The starting design is a 67-residue minibinder set against an archaeal aspartate carbamoyltransferase regulatory chain.

Target: MEEDKLKVRKIESGTVIDHIPAGRALTVLKILGISEGTDATVSLLMNVPSKKYGKKDIVKVESRRLDEKEVDQIALTAPEATINEIRNFEVEKKRDVELPDKVEGIVSCSTPSCITNSGEPVSPTFDVVERSPLKLRCRYCERITRGKEVLEQLRG

Starting design: QDKEELLEEVLEFLKNLKFFEVFVKDKKDYTVIYFVNKKGLTAVIIFDKDGDGGRIELVLVIDSRDQ

The binder's fourth strand pairs with a target strand through backbone hydrogen bonds: Ile56 to target Met46, Leu58 to target Leu44, and Leu60 to target Val42. Alongside, the binder's first helix rests Leu6 and Val10 on target Met46, Phe13 on target Leu26, Leu29 and Lys30, and Leu17 on target Ser35. All structures and changes in binding here come from computation, not experiment. Each design mutates the running best, initially the starting design.

## Design 1

What does Lys18Arg + Val22Ile do?

Prediction: Computed binding holds about level, so the starting design stays. Neither original residue has a steady target contact. Arg18 only grazes target Glu36 and Ile22 makes no lasting contact, so these conservative swaps add little.

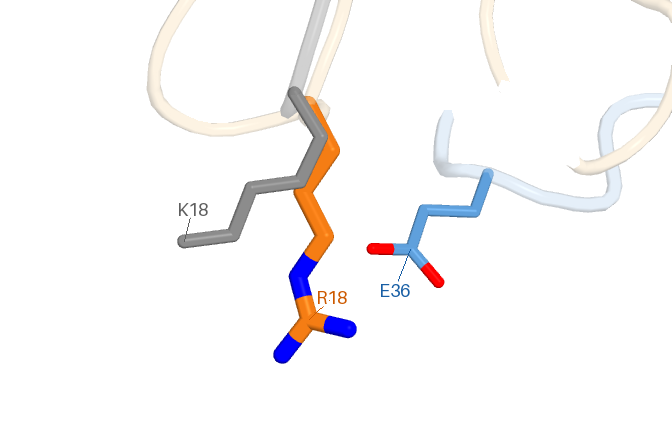
Lys18Arg near target Glu36, with the old side chain gray, the new one orange and target residues blue. Throughout, dashed lines are the polar contacts of just the one model drawn; the description keeps to bonds found in a majority of the models.

## Design 2

How does Phe13Ser + Asp48Trp + Leu58Trp fare?

Prediction: It is far less likely to bind, by the model, which cannot place it reliably. The mutations remove the aromatic ring from target Leu26, Leu29 and Lys30, forfeit a salt bridge to target Lys5, and put a bulky ring where leucine fitted against target Leu44. Any could be responsible.

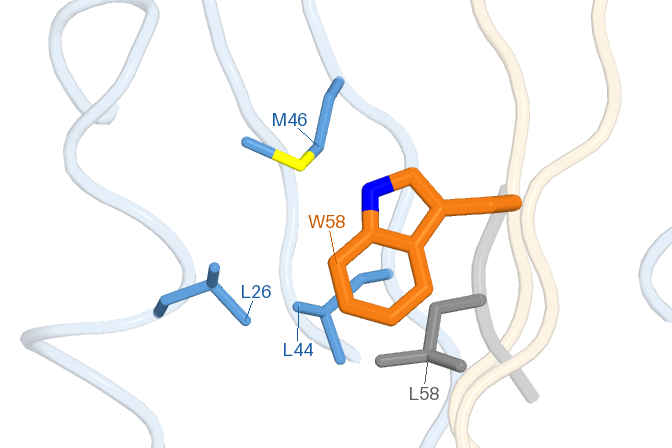
Leu58Trp with target Leu26, Leu44 and Met46.

## Design 3

What follows from Gln1Met + Val10Leu?

Prediction: Computed binding drops sharply, leaving no dependable pose. Gln1 only skims the target, whereas Val10 sits against target Met46. A longer side chain there may crowd the helix, though the two mutations are not tested separately.

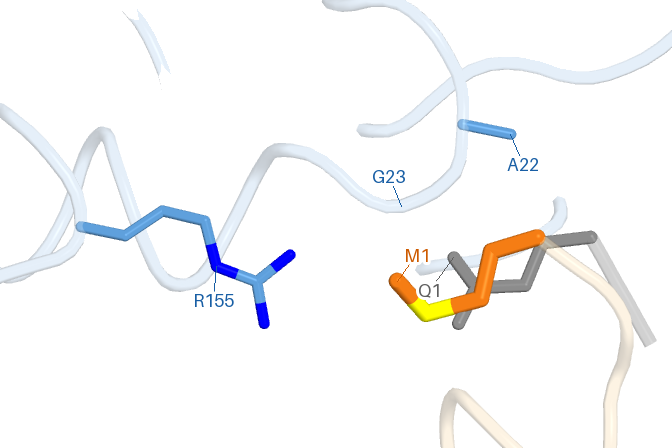
Gln1Met, laid onto the earlier pose, with target Ala22, Gly23 and Arg155.

## Design 4

What happens with Leu6His + Arg55His?

Prediction: Computed binding goes down steeply. His6 leaves target Met46 for Ala22, Gly23 and Asn47, while His55 turns a glancing contact into packing on target Asn47 and Val48. Binder Ile56 also stops packing on target Met46. The new contacts apparently cannot replace nonpolar cover over that methionine.

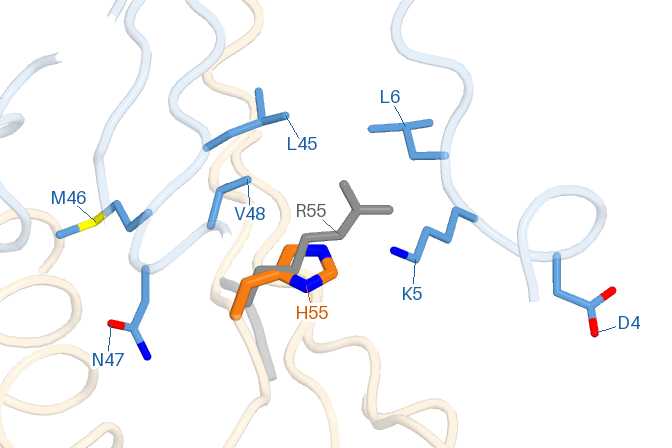
Arg55His with target Leu6, Leu45, Met46, Asn47 and Val48.

## Design 5

Where does Gly54Ser + Leu60Met + Ser64Ala lead?

Prediction: This design is less likely to bind, by the model. Positions 54 and 60 keep their backbone bonds to target Asn47 and Val42, while Ala64 loosens the contact with target Asp39. Elsewhere, binder Glu9 gains a salt bridge to target Arg155 and binder Val44 meets target Leu6, so the contacts do not readily explain the decline.

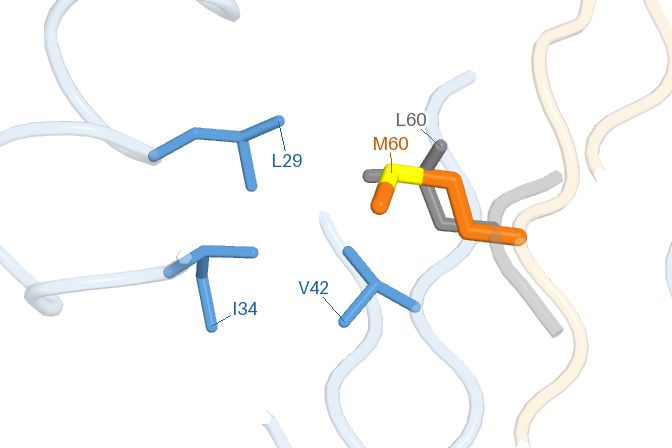
Leu60Met with target Leu29, Ile34 and Val42.

## Design 6

What comes of Gly53Gln + Glu57Gly + Ser64Ala?

Prediction: Computed binding goes up, and this becomes the running best. The pose shifts. Position 53 loses its backbone bond to target Lys55. Position 57 trades packing on target Leu45 for a backbone bond to target Met46, and Ala64 lies against target Asp39 and Ala40.

The strand pairing slides by two residues: binder Leu58 now pairs with target Met46, while binder Ile56 moves to target Leu6 and Val48. This alignment may suit the target better, but no single mutation can be credited.

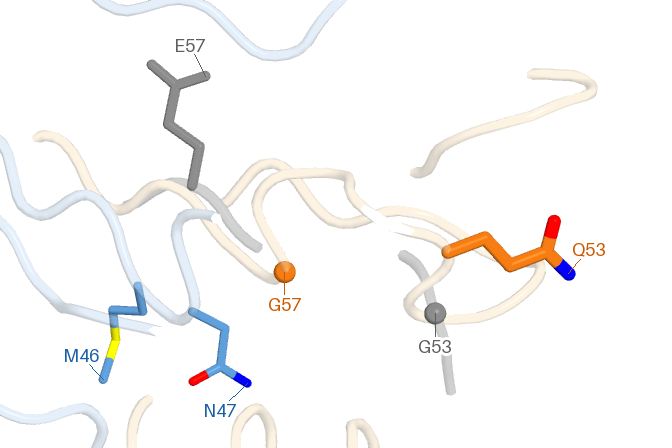
Glu57Gly and Gly53Gln, with the old binder laid onto the new pose, near target Met46 and Asn47.

## Design 7

How does the model respond to Asp48Arg + Ala64Pro?

Prediction: Computed binding rises, and both mutations are carried forward. In the shifted pose Asp48 scarcely reaches target Leu6, but arginine, with its longer hydrocarbon stem, packs against it. Pro64 keeps the contacts with target Asp39 and Ala40 and may stiffen the binder's tail. Either could contribute.

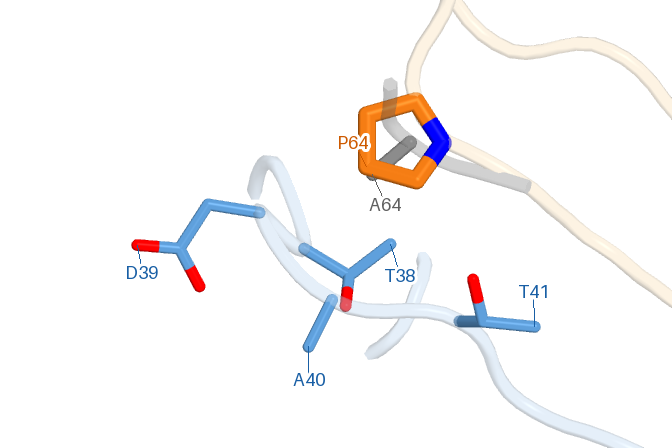
Ala64Pro with target Thr38, Asp39, Ala40 and Thr41.

## Design 8

What is the effect of Leu60Ile + Pro64Leu?

Prediction: The design is less likely to bind, by the model. Ile60 keeps its hold on target Leu44 and adds Met46. Leu64 packs on target Thr38 and, having the amide hydrogen that proline lacks, forms backbone bonds with target Asp39 and Ala40. Further contacts appear elsewhere, but binder Val10 comes off target Met46, which may outweigh the gains.

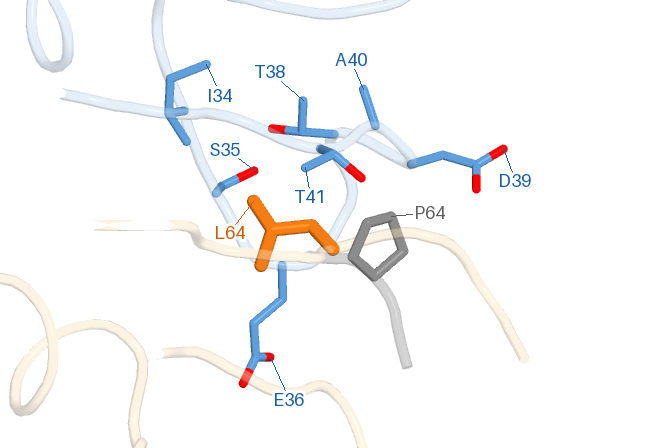
Pro64Leu with target Thr38, Asp39, Ala40 and Thr41.

## Design 9

What does Glu9Phe + Leu58Met bring?

Prediction: Computed binding goes down. Glu9 rests on target Leu26, whereas Phe9 only brushes it and target Gly23. Met58 retains both the backbone bond and the packing with target Met46. Its flexible chain may fit less snugly than leucine, but the contacts do not settle the cause.

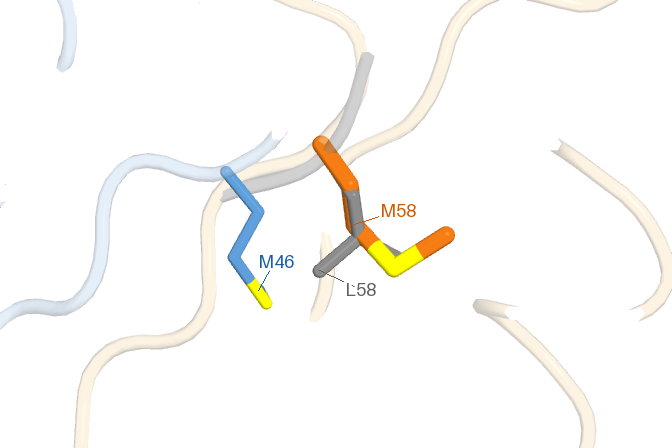
Leu58Met beside target Met46.

## Design 10

How does Val10Trp + Val61Leu turn out?

Prediction: The model rates it much less likely to bind and finds no convincing placement. Val61 lies only lightly along target Thr41, Val42 and Ser43. As in design 3, Val10 is enlarged, which suggests limited room beside target Met46.

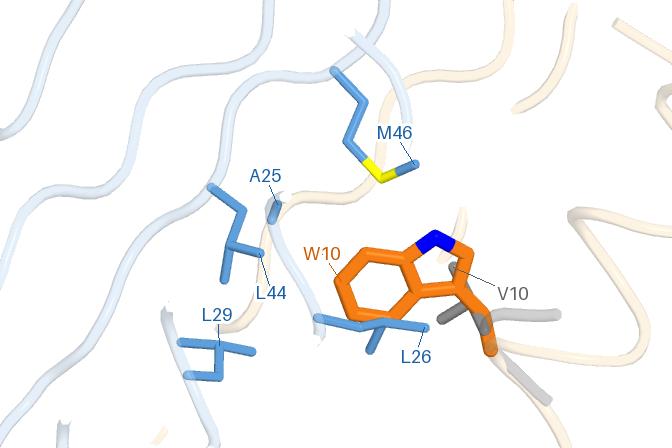
Val10Trp with target Leu26, Leu29, Leu44 and Met46.

## Design 11

What about Leu58Lys + Pro64Tyr?

Prediction: Computed binding falls heavily, and the pose becomes uncertain. Lysine puts a charge where leucine covered target Met46, plausibly a costly exchange on a nonpolar surface. Tyrosine also replaces the compact proline against target Asp39 and Ala40.

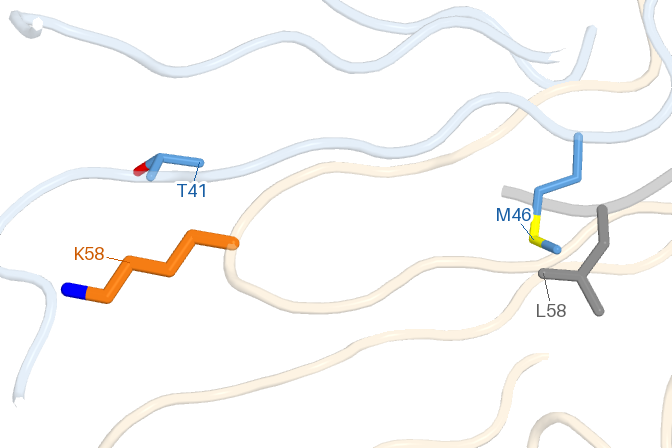
Leu58Lys, laid onto the earlier pose, with target Thr41 and Met46.

## Design 12

What results from Leu6Ala + Glu9Gln?

Prediction: It is about as likely to bind, by the model, and the running best stands. Ala6 gives up target Asn47 but still reaches Met46. Gln9 has less contact with target Leu26 than glutamate does, and binder Gln1 settles on target Gly23. A small nonpolar residue seems sufficient at binder position 6.

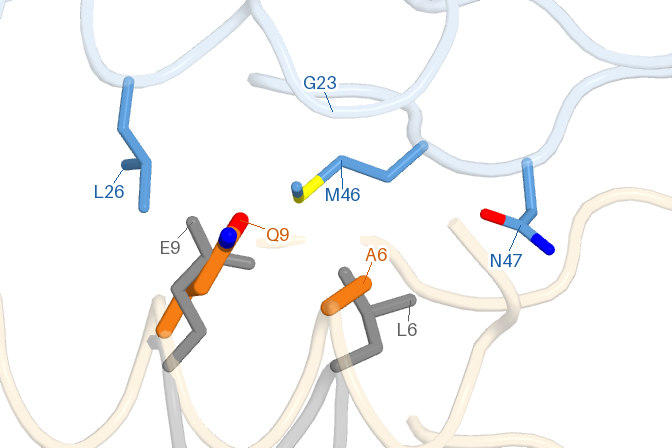
Leu6Ala and Glu9Gln with target Gly23, Leu26, Met46 and Asn47.

## Design 13

What does the model make of Gln1Asn + Leu17Pro?

Prediction: Computed binding plunges, with no reliable arrangement of the two chains. Gln1 is peripheral, but Leu17 leans on target Ser35. Proline cannot donate a helical hydrogen bond, so it may distort the helix as well as weaken that contact.

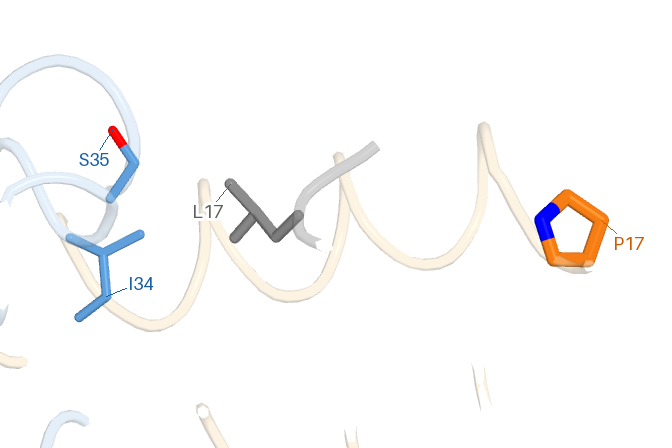
Leu17Pro, laid onto the earlier pose, with target Ile34 and Ser35.

## Design 14

How does Phe13Leu + Val59Pro compare?

Prediction: This design is far less likely to bind, by the model, and its position is unresolved. Leucine offers target Leu26 and Leu29 less surface than phenylalanine. Proline replaces a valine that meets target Leu6 and could disrupt the pairing strand itself.

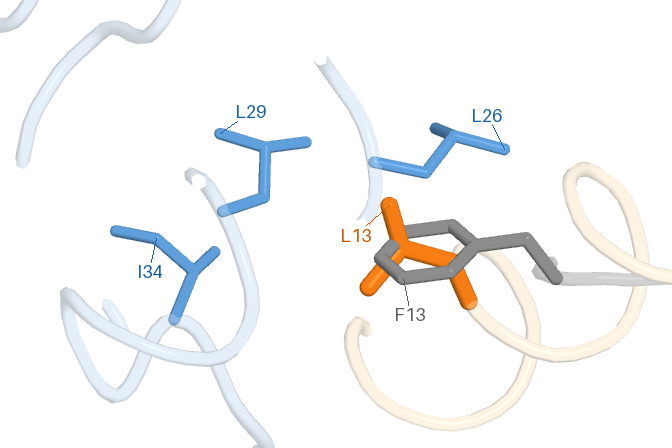
Phe13Leu with target Leu26, Leu29 and Ile34.

## Design 15

What happens under Phe13Ala + Ile62Val?

Prediction: There is a large drop in computed binding, and no trustworthy pose. Both mutations trim nonpolar contacts: Phe13 covers target Leu26 and Leu29, while Ile62 packs on target Ile34 and pairs with Val42. Three Phe13 replacements now accompany large losses, suggesting the ring matters, though none is tested alone.

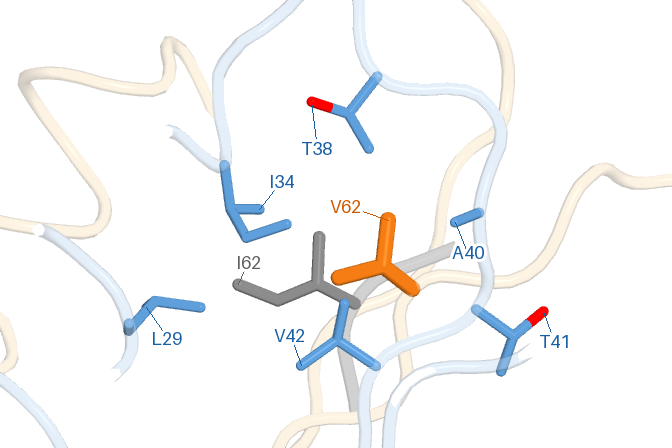
Ile62Val with target Leu29, Ile34, Thr38 and Val42.

## Design 16

Where does Ile46Ser + Val59Lys + Ile62Met leave the binder?

Prediction: Computed binding goes down. Positions 46 and 59 both release target Leu6: Ser46 bonds to the backbone of target Lys5, and Lys59 merely skims target Thr41 through Ser43. Position 62 moves from target Ile34 and Val42 to Thr38 and Ala40.

The pose slips toward the original alignment, with binder Ile56 again paired to target Met46. Nonpolar packing on target Leu6 may therefore help hold the newer one.

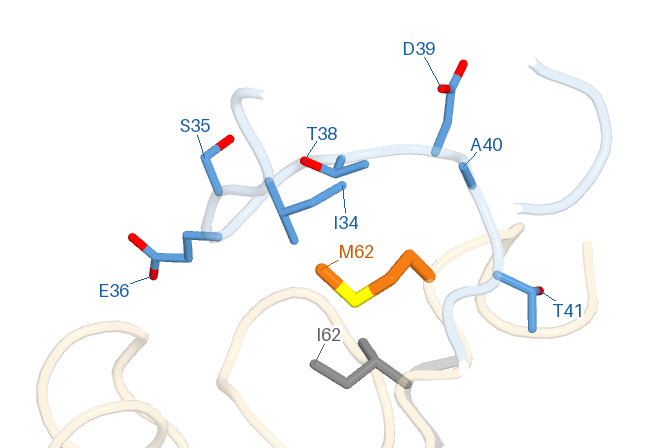
Ile62Met, with the old binder laid onto the new pose, near target Ile34, Thr38 and Ala40.

## Design 17

What changes with Leu41Asn + Asp63Arg?

Prediction: The design is more likely to bind, by the model, and becomes the running best. Leu41 hardly reaches target Ile34 and Thr38, but Asn41 hydrogen-bonds to the backbone of target Gly37 and Thr38, as an amide is well suited to do along a loop. Binder Lys18 and Lys39 also settle against target Glu36.

Arg63 gives up the aspartate's hydrogen bond to target Thr41, though its positive charge may complement the acidic loop nearby. The two effects cannot be separated.

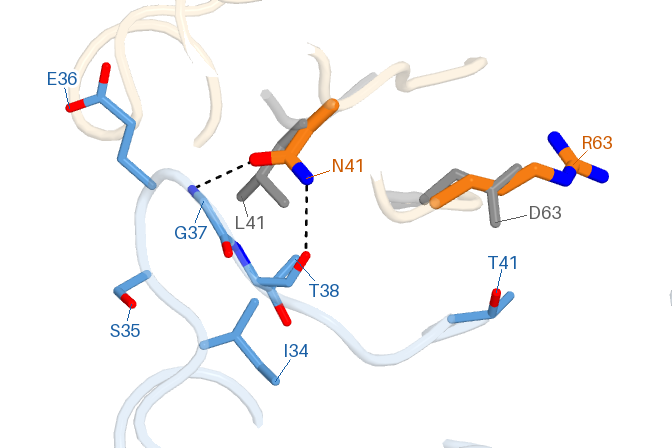
Leu41Asn and Asp63Arg with target Glu36, Gly37, Thr38 and Thr41.

## Design 18

What does Val10Thr + Gly54Asn yield?

Prediction: Computed binding is essentially unchanged, and the running best remains. Thr10 touches target Met46 more lightly than valine and grazes target Leu26. Position 54 stays peripheral, near target Pro49. Threonine matches valine's size, supporting the idea that bulk is the main constraint at position 10.

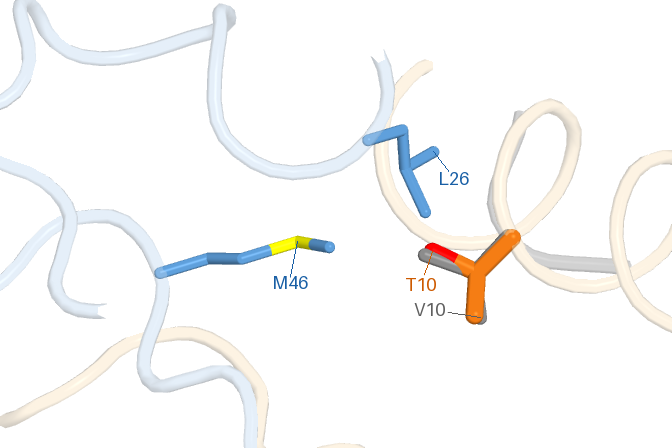
Val10Thr with target Leu26 and Met46.

## What the target favors

The best overall is design 17, carrying Leu41Asn + Asp48Arg + Gly53Gln + Glu57Gly + Asp63Arg + Ser64Pro. By the model, it is far more likely to bind than the start, and its interface is confidently predicted.

Final design: QDKEELLEEVLEFLKNLKFFEVFVKDKKDYTVIYFVNKKGNTAVIIFRKDGDQGRIGLVLVIRPRDQ

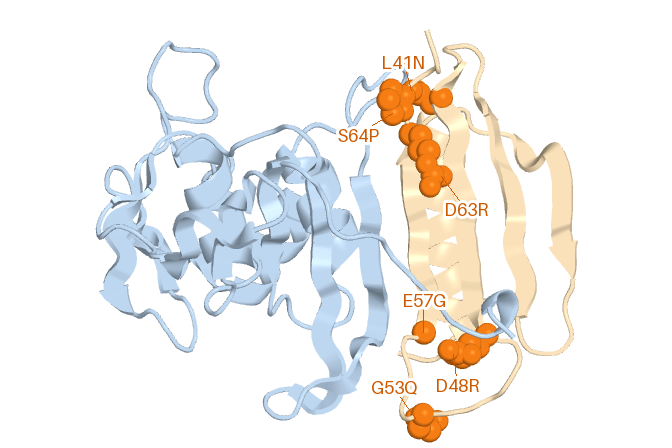
The final complex, with the target pale blue, the binder pale orange and side chains that differ from the start as orange spheres.

The predictions favor a strand that pairs binder Gly57 and Leu58 with target Met46, Leu60 with target Leu44, and Ile62 with target Val42. Around it, they favor nonpolar packing: leucine at binder positions 58 and 60, and Ile46, Ile56, Val59 and the stem of Arg48 against target Leu6.

On the binder's helix, they favor aromatic Phe13 over target Leu26 and Leu29, Leu17 against target Ser35, a nonpolar residue at 6, and a valine-sized one at 10. Along the target's loop from Glu36 to Ala40, the favored binder offers a hydrogen-bonding Asn41, lysines at 18 and 39, and a compact Pro64.

The predictions argue against enlarging binder position 10, shrinking 13, putting charge or bulk at 58, making 46 and 59 polar, or placing proline in the contacting helix or pairing strand. Because mutations come in groups, these preferences are inferences.